Client: My target is a putative redoxin from Actinomycetes: MDSTQTPTVTLITKPGCHLCTLARDVVVRVTGELGVGFEEQSLPDIADPDPMWWEQIPVTLIDGETHDYWRVSERRLRSELSQRMGTARSA

My starting design is a 94-residue minibinder: SNYSVDEIVEMIKELMNLLSKDPKEARKLFRITLRAMKKLPEKDRDRMKKRLIKLFKKVGGEKELKDFKAALEDPDWAEFSLKYLFAVVMDALQ

Backbone model:
Amino acid sequence: MDSTQTPTVTLITKPGCHLCTLARDVVVRVTGELGVGFEEQSLPDIADPDPMWWEQIPVTLIDGETHDYWRVSERRLRSELSQRMGTARSA
Amino acid sequence: SNYSVDEIVEMIKELMNLLSKDPKEARKLFRITLRAMKKLPEKDRDRMKKRLIKLFKKVGGEKELKDFKAALEDPDWAEFSLKYLFAVVMDALQ
């Protein structure tokens, strides 16, 4: 199965998290501009989460792999997503 | 728990040094530093926040500084400001 054409960004958050609001703004903007899938998961609702995530919120995953925690750099997120989409970002 | 503002600033500088060299020790120092910031007497908090802004200006741009100042206004300013500062520092090391 070829699912690499449109990667998915997952933001792991928790209620009342100021840093989560900042990260969400970046992720929503970048994924919207690139046409990339975005989902958000609330850590209290996740079954068997990585125990480190409670200290690392917000955690940004790309296709299930940790990309960043506490903050997300717009530049680095665009670069990683463009790389996974081939040359879409650099065209 | 009896750390002064100046001592906490030195702990933050040491933590910035450790982030790329020894992440396990950096994480331990982070927890100690955060605890020290949370126990800081109220009379010292404005001075601590001013020192944090000064440190942040060395590593962040104007957009990040605006977000950092917003974190300093949160009731949990110690946790959010410290995490945001080191997230920016870690990004700059990439």

Where do they meet?

Consultant: Every structure and binding verdict here comes from computation, not experiment. The binder's fifth helix does most of the work. Its Phe80 lies against target Cys17, His18 and Leu19, while Lys83, Tyr84 and Ala87 cover a patch including target Leu19, Trp70 and Arg71. Nearby, binder Arg31 forms a salt bridge with target Glu55, and binder Glu64 with target Arg71.

Client: What happens with tryptophan in place of Arg27 and serine in place of Val88?

Consultant: The pair is predicted to be neutral, so the starting design remains the current lead. In the second helix, Arg27 only grazes target Met52 and Glu55, whereas tryptophan rests on target Tyr69 and Trp70. In the fifth, the smaller serine gives up most of valine's contact with target Arg71. Gain and loss may cancel.

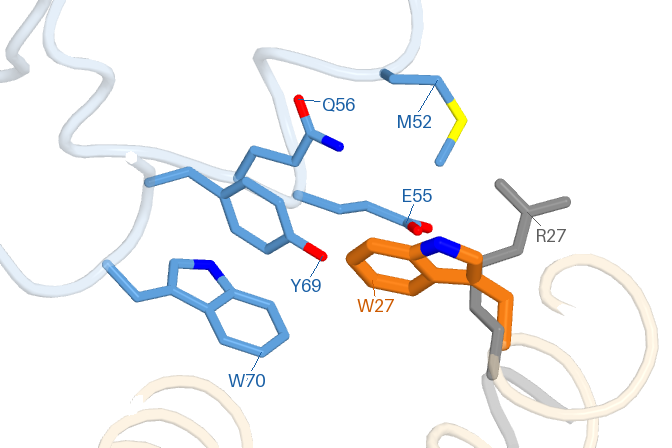
Tryptophan in place of Arg27 near target Met52, Glu55, Tyr69 and Trp70, with the old side chain gray, the new orange and target residues blue. The close-ups each come from a single predicted structure, whose polar contacts are dashed; the discussion ignores those that don't recur across predictions.

Client: And glutamate in place of Asp67, with methionine in place of Phe86?

Consultant: This variant is a far better predicted binder and becomes the current lead. Position 67, in the fourth helix, keeps touching target Leu22. Methionine settles against target Trp70, which phenylalanine scarcely reaches, perhaps because a flexible chain fits better. Binder Glu79 gains a salt bridge to target Lys14, while binder Asp91 loses one to Arg71. Neither swap can take the credit alone.

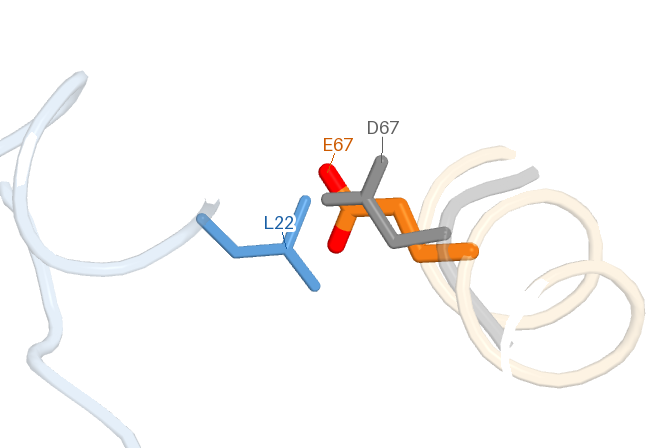
Glutamate in place of Asp67, beside target Leu22.

Client: What about arginine in place of Lys83?

Consultant: That is expected to reduce affinity sharply. Lysine lies against target Leu19 and Trp70 and hydrogen-bonds to the backbone of target Glu55. With arginine, no reliable binding arrangement emerges, so positive charge alone seems insufficient.

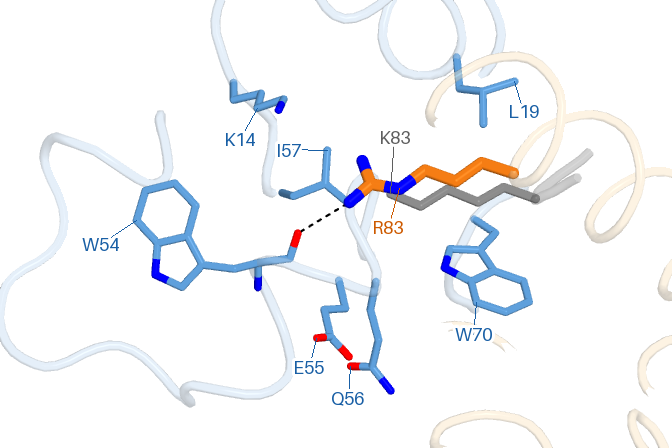
Arginine in place of Lys83, near target Leu19, Glu55 and Trp70.

Client: Methionine in place of Val88?

Consultant: It is predicted to be deleterious. Both side chains contact target Arg71, so the extra length finds no new partner, and binder Gln94 loses its hydrogen bond to target Arg76.

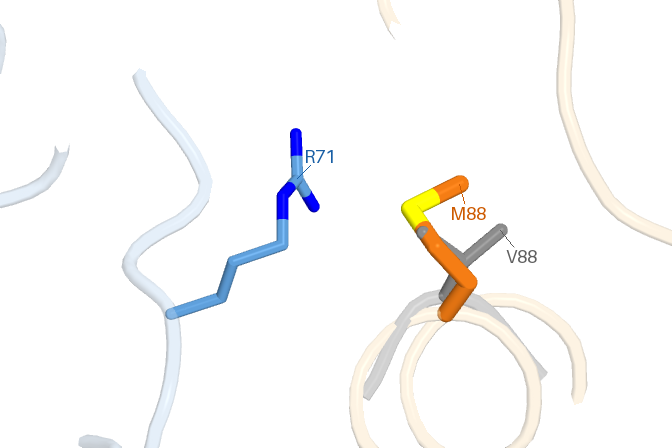
Methionine in place of Val88, beside target Arg71.

Client: How does methionine in place of Arg27 fare?

Consultant: The variant is a poorer predicted binder. The side chain's contact shifts from target Met52 to Trp70. Binder Lys83 gains a hydrogen bond to the target's Ile57 backbone and binder Asp91 regains its salt bridge to Arg71, but Gln94's bond to target Arg76 disappears. These mixed changes don't clearly explain the decline.

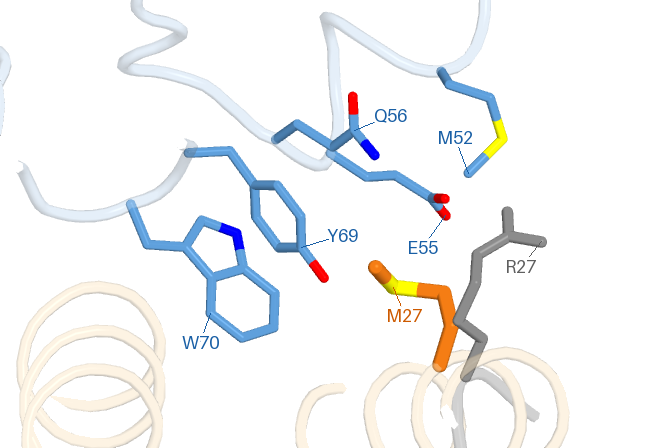
Methionine in place of Arg27, near target Met52 and Trp70.

Client: And serine in place of Asp74?

Consultant: That swap is expected to reduce affinity. In this binder loop, either residue only brushes target His18. Binder Gln94 again loses its bond to target Arg76, but the local contacts offer no explanation.

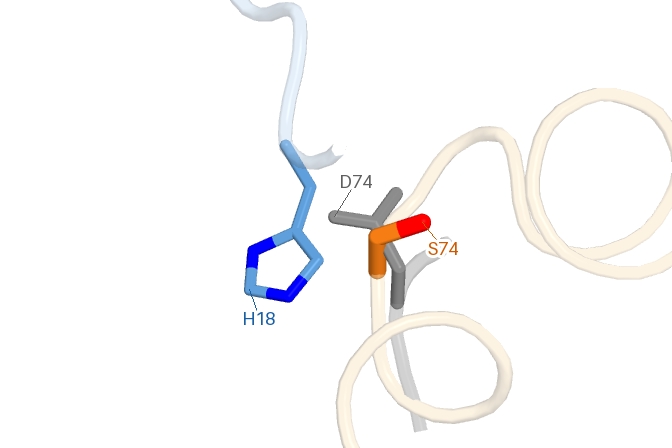
Serine in place of Asp74, near target His18.

Client: What does isoleucine in place of Lys83 do?

Consultant: It is predicted to be strongly deleterious, leaving the binder without a dependable placement. Isoleucine offers hydrocarbon for target Leu19 and Trp70, but its branched side chain lacks lysine's reach and cannot hydrogen-bond to the Glu55 backbone.

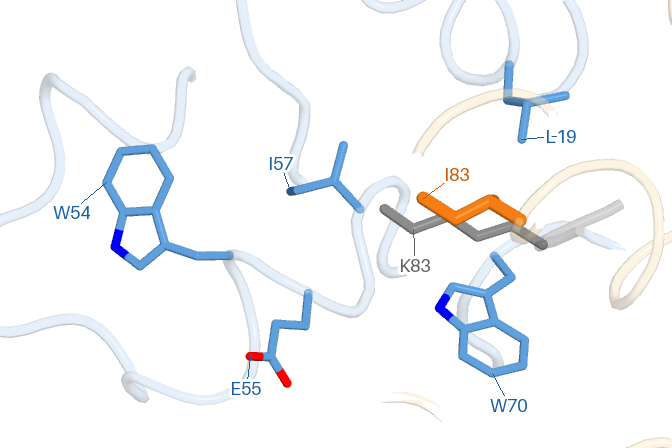
Isoleucine in place of Lys83, near target Leu19, Glu55 and Trp70.

Client: Histidine in place of Lys83?

Consultant: This is a much poorer predicted binder, with no trustworthy complex to inspect. Histidine can donate a hydrogen bond, but may be too short to pass target Trp70 and reach the backbone as lysine does.

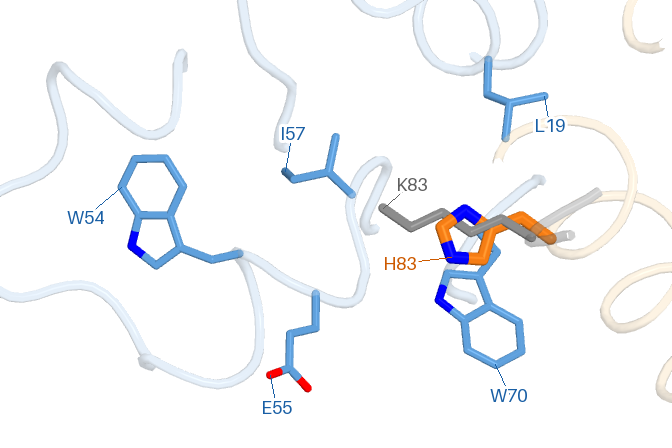
Histidine in place of Lys83, near target Leu19, Glu55 and Trp70.

Client: And leucine in place of Lys83?

Consultant: Leucine is expected to reduce affinity greatly, and how the variant would dock is uncertain. As with isoleucine, hydrophobicity apparently cannot replace lysine's slender chain and charged tip.

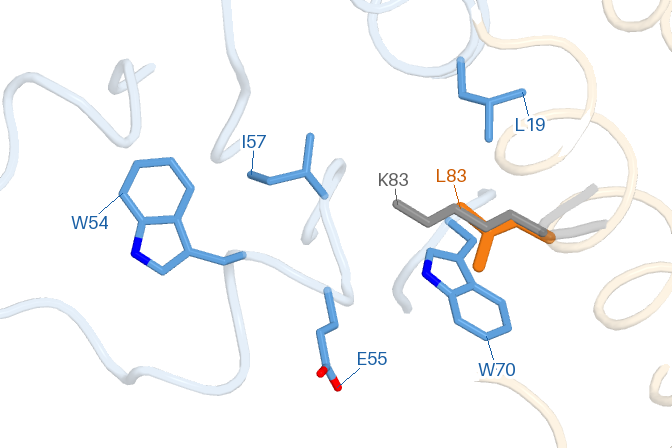
Leucine in place of Lys83, overlaid on the earlier design's pose near target Leu19, Glu55 and Trp70.

Client: What about tyrosine in place of Lys83 together with histidine in place of Asp91?

Consultant: Together they are predicted to be highly deleterious, and no convincing complex forms. In the current lead, Asp91 only skims target Arg71, Ser73, Arg75 and Arg76. Losing lysine's contacts is the likelier cause, given the other swaps there, though the histidine's effect isn't isolated.

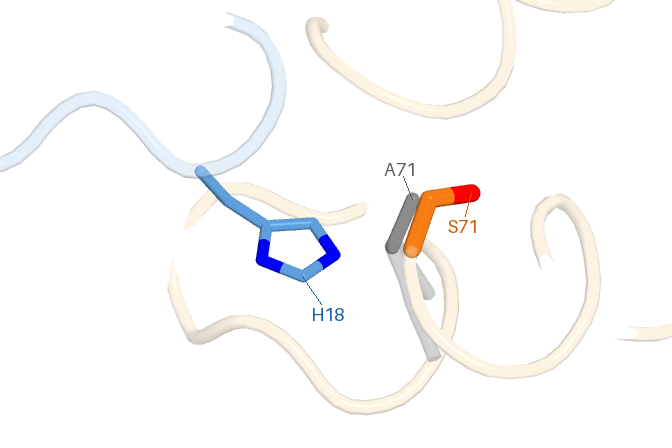
Serine in place of Ala71, near target His18.

Client: How does aspartate in place of Ala71 compare?

Consultant: It is a far poorer predicted binder, with no reliable position on the target. Ala71, in the fourth helix, lies at the fringe of target His18, where a larger, charged side chain may be unwelcome.

Client: And serine in place of Ala71, which precedes the tyrosine and histidine pair?

Consultant: That is predicted to be deleterious, though less so than aspartate. Like alanine, serine hardly meets target His18, and binder Glu79 loses its salt bridge to target Lys14. Both replacements are more polar and favor helices less than alanine, which might unsettle this region.

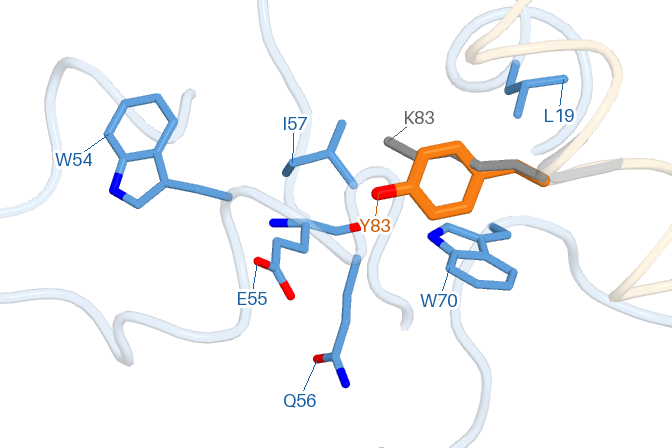
Tyrosine in place of Lys83, overlaid on the earlier design's pose near target Leu19, Glu55 and Trp70.



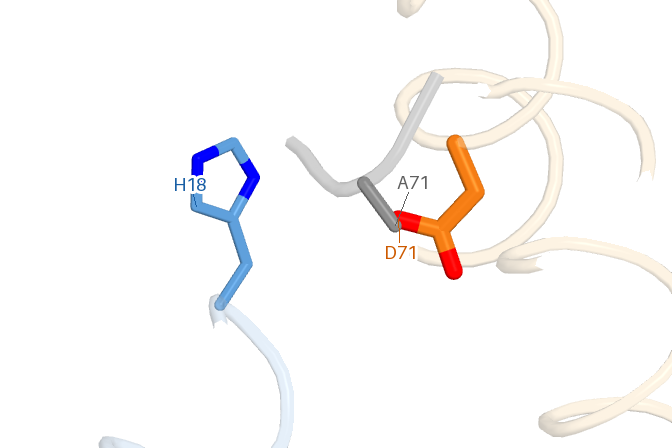
Aspartate in place of Ala71, near target His18.

Client: Phenylalanine in place of Gln94?

Consultant: That is expected to reduce affinity severely, and the binding arrangement becomes uncertain. Glutamine, at the binder's tail, hydrogen-bonds to target Arg76. Phenylalanine's side chain cannot replace that bond, which may account for part of the drop.

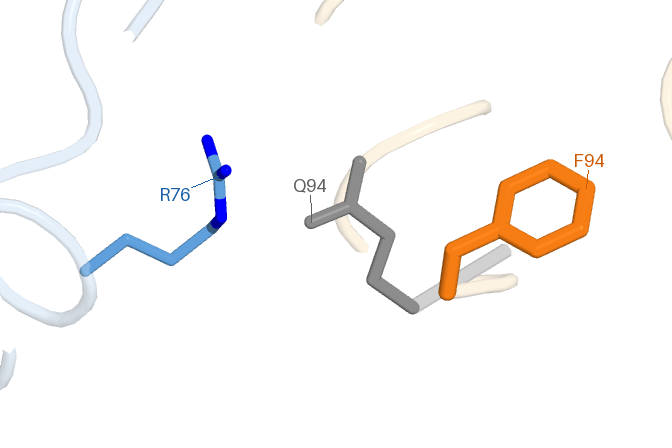
Phenylalanine in place of Gln94, near target Arg76.

Client: What about tryptophan in place of Phe80?

Consultant: It is predicted to be beneficial, and this variant becomes the current lead. The larger ring keeps target Cys17, His18 and Leu19 and also reaches Lys14, so broader coverage plausibly helps. Binder Asp74 now rests against target His18 and hydrogen-bonds to it, and binder Asp91 recovers its salt bridge to Arg71. In exchange, binder Glu79 loses its bridge to target Lys14, and Lys83 its contact with target Leu19.

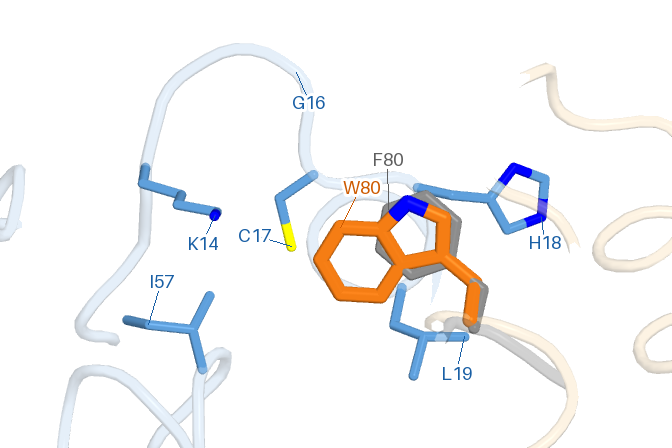
Tryptophan in place of Phe80, near target Lys14, Cys17, His18 and Leu19.

Client: And leucine in place of Asp74?

Consultant: The result is a much poorer predicted binder. Leucine still touches target His18 but cannot make aspartate's hydrogen bond, and binder Trp80 loses contact with target Lys14. His18 appears to prefer a polar partner here.

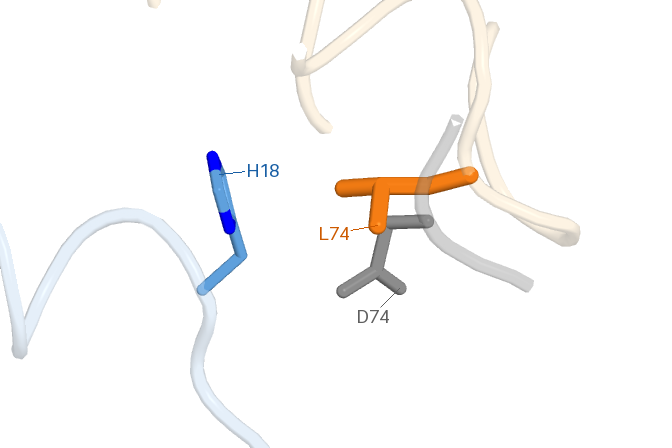
Leucine in place of Asp74, beside target His18.

Client: What does serine in place of Asp74 do now that Trp80 is present?

Consultant: It is again predicted to be deleterious, though less than leucine. Contact with target His18 survives without the hydrogen bond. Serine is polar, but probably too short, or missing a useful negative charge.

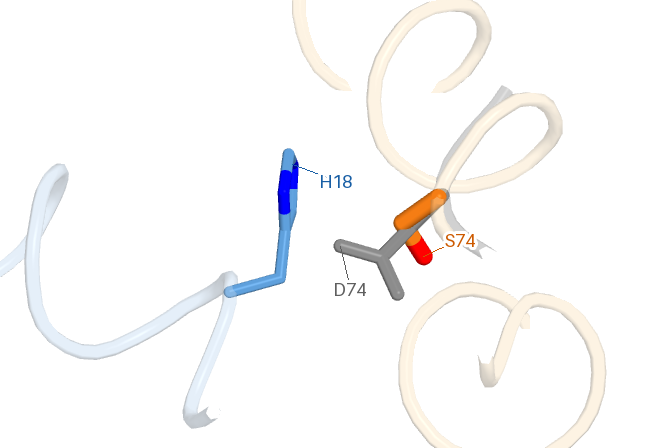
Serine in place of Asp74, beside target His18.

Client: Arginine in place of Met90?

Consultant: This swap is expected to enhance affinity and joins the current lead. Methionine, in the fifth helix, lies against target Tyr69 and Trp70. Arginine instead forms a salt bridge with target Asp68 and a hydrogen bond to the Tyr69 backbone, suggesting that this acidic edge suits a long, positive donor. Binder Glu64 also gains packing against target Arg71.

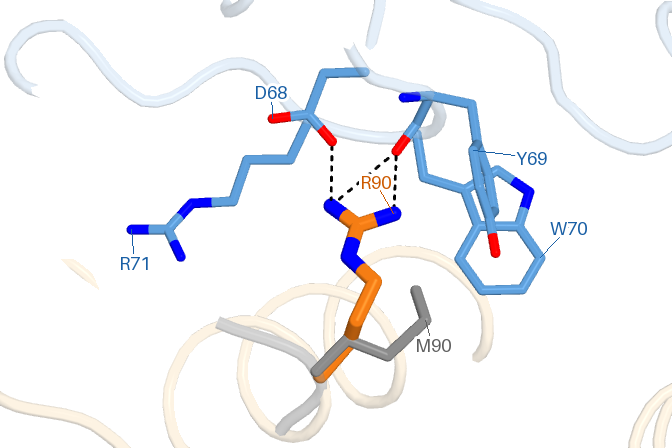
Arginine in place of Met90, near target Asp68, Tyr69, Trp70 and Arg71.

Client: Which design comes out best overall?

Consultant: The one carrying Glu67, Trp80, Met86 and Arg90. It is a far better predicted binder than the start, with a confidently modelled interface: SNYSVDEIVEMIKELMNLLSKDPKEARKLFRITLRAMKKLPEKDRDRMKKRLIKLFKKVGGEKELKEFKAALEDPDWAEWSLKYLMAVVRDALQ

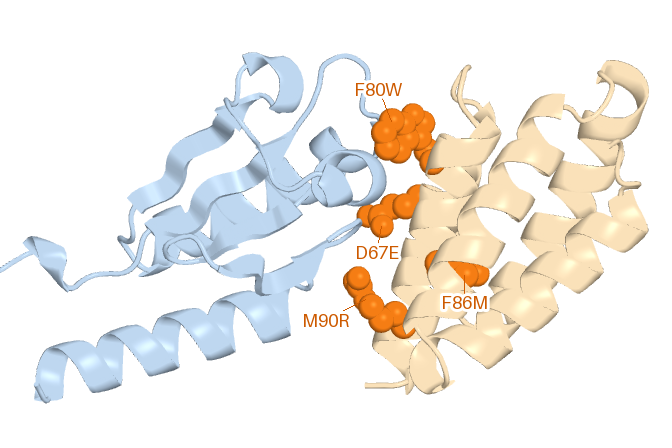
The whole final complex, with the target pale blue, the binder pale orange and side chains that differ from the start as orange spheres.

Client: So what does this target want from a binder?

Consultant: The predictions favor a helix spanning two patches. A large aromatic at binder position 80 covers target Lys14, Cys17, His18 and Leu19. Binder Phe30, Lys83, Met86 and Ala87 gather around target Trp70, while Tyr84 links target Leu19 and Arg71. Met86 is supported only in combination with Glu67, which touches target Leu22.

Around that core, they favor matched polar partners: aspartate at 74 for target His18, arginine at 90 for target Asp68, arginine at 31 for target Glu55, and acidic residues facing target Lys14 and Arg71.

Above all, they argue against replacing Lys83, where every alternative tried fares far worse. They also disfavor serine or aspartate at 71, serine or leucine at 74, methionine at 27 or 88, and phenylalanine at 94, although Gln94's hydrogen bond is absent from the final model.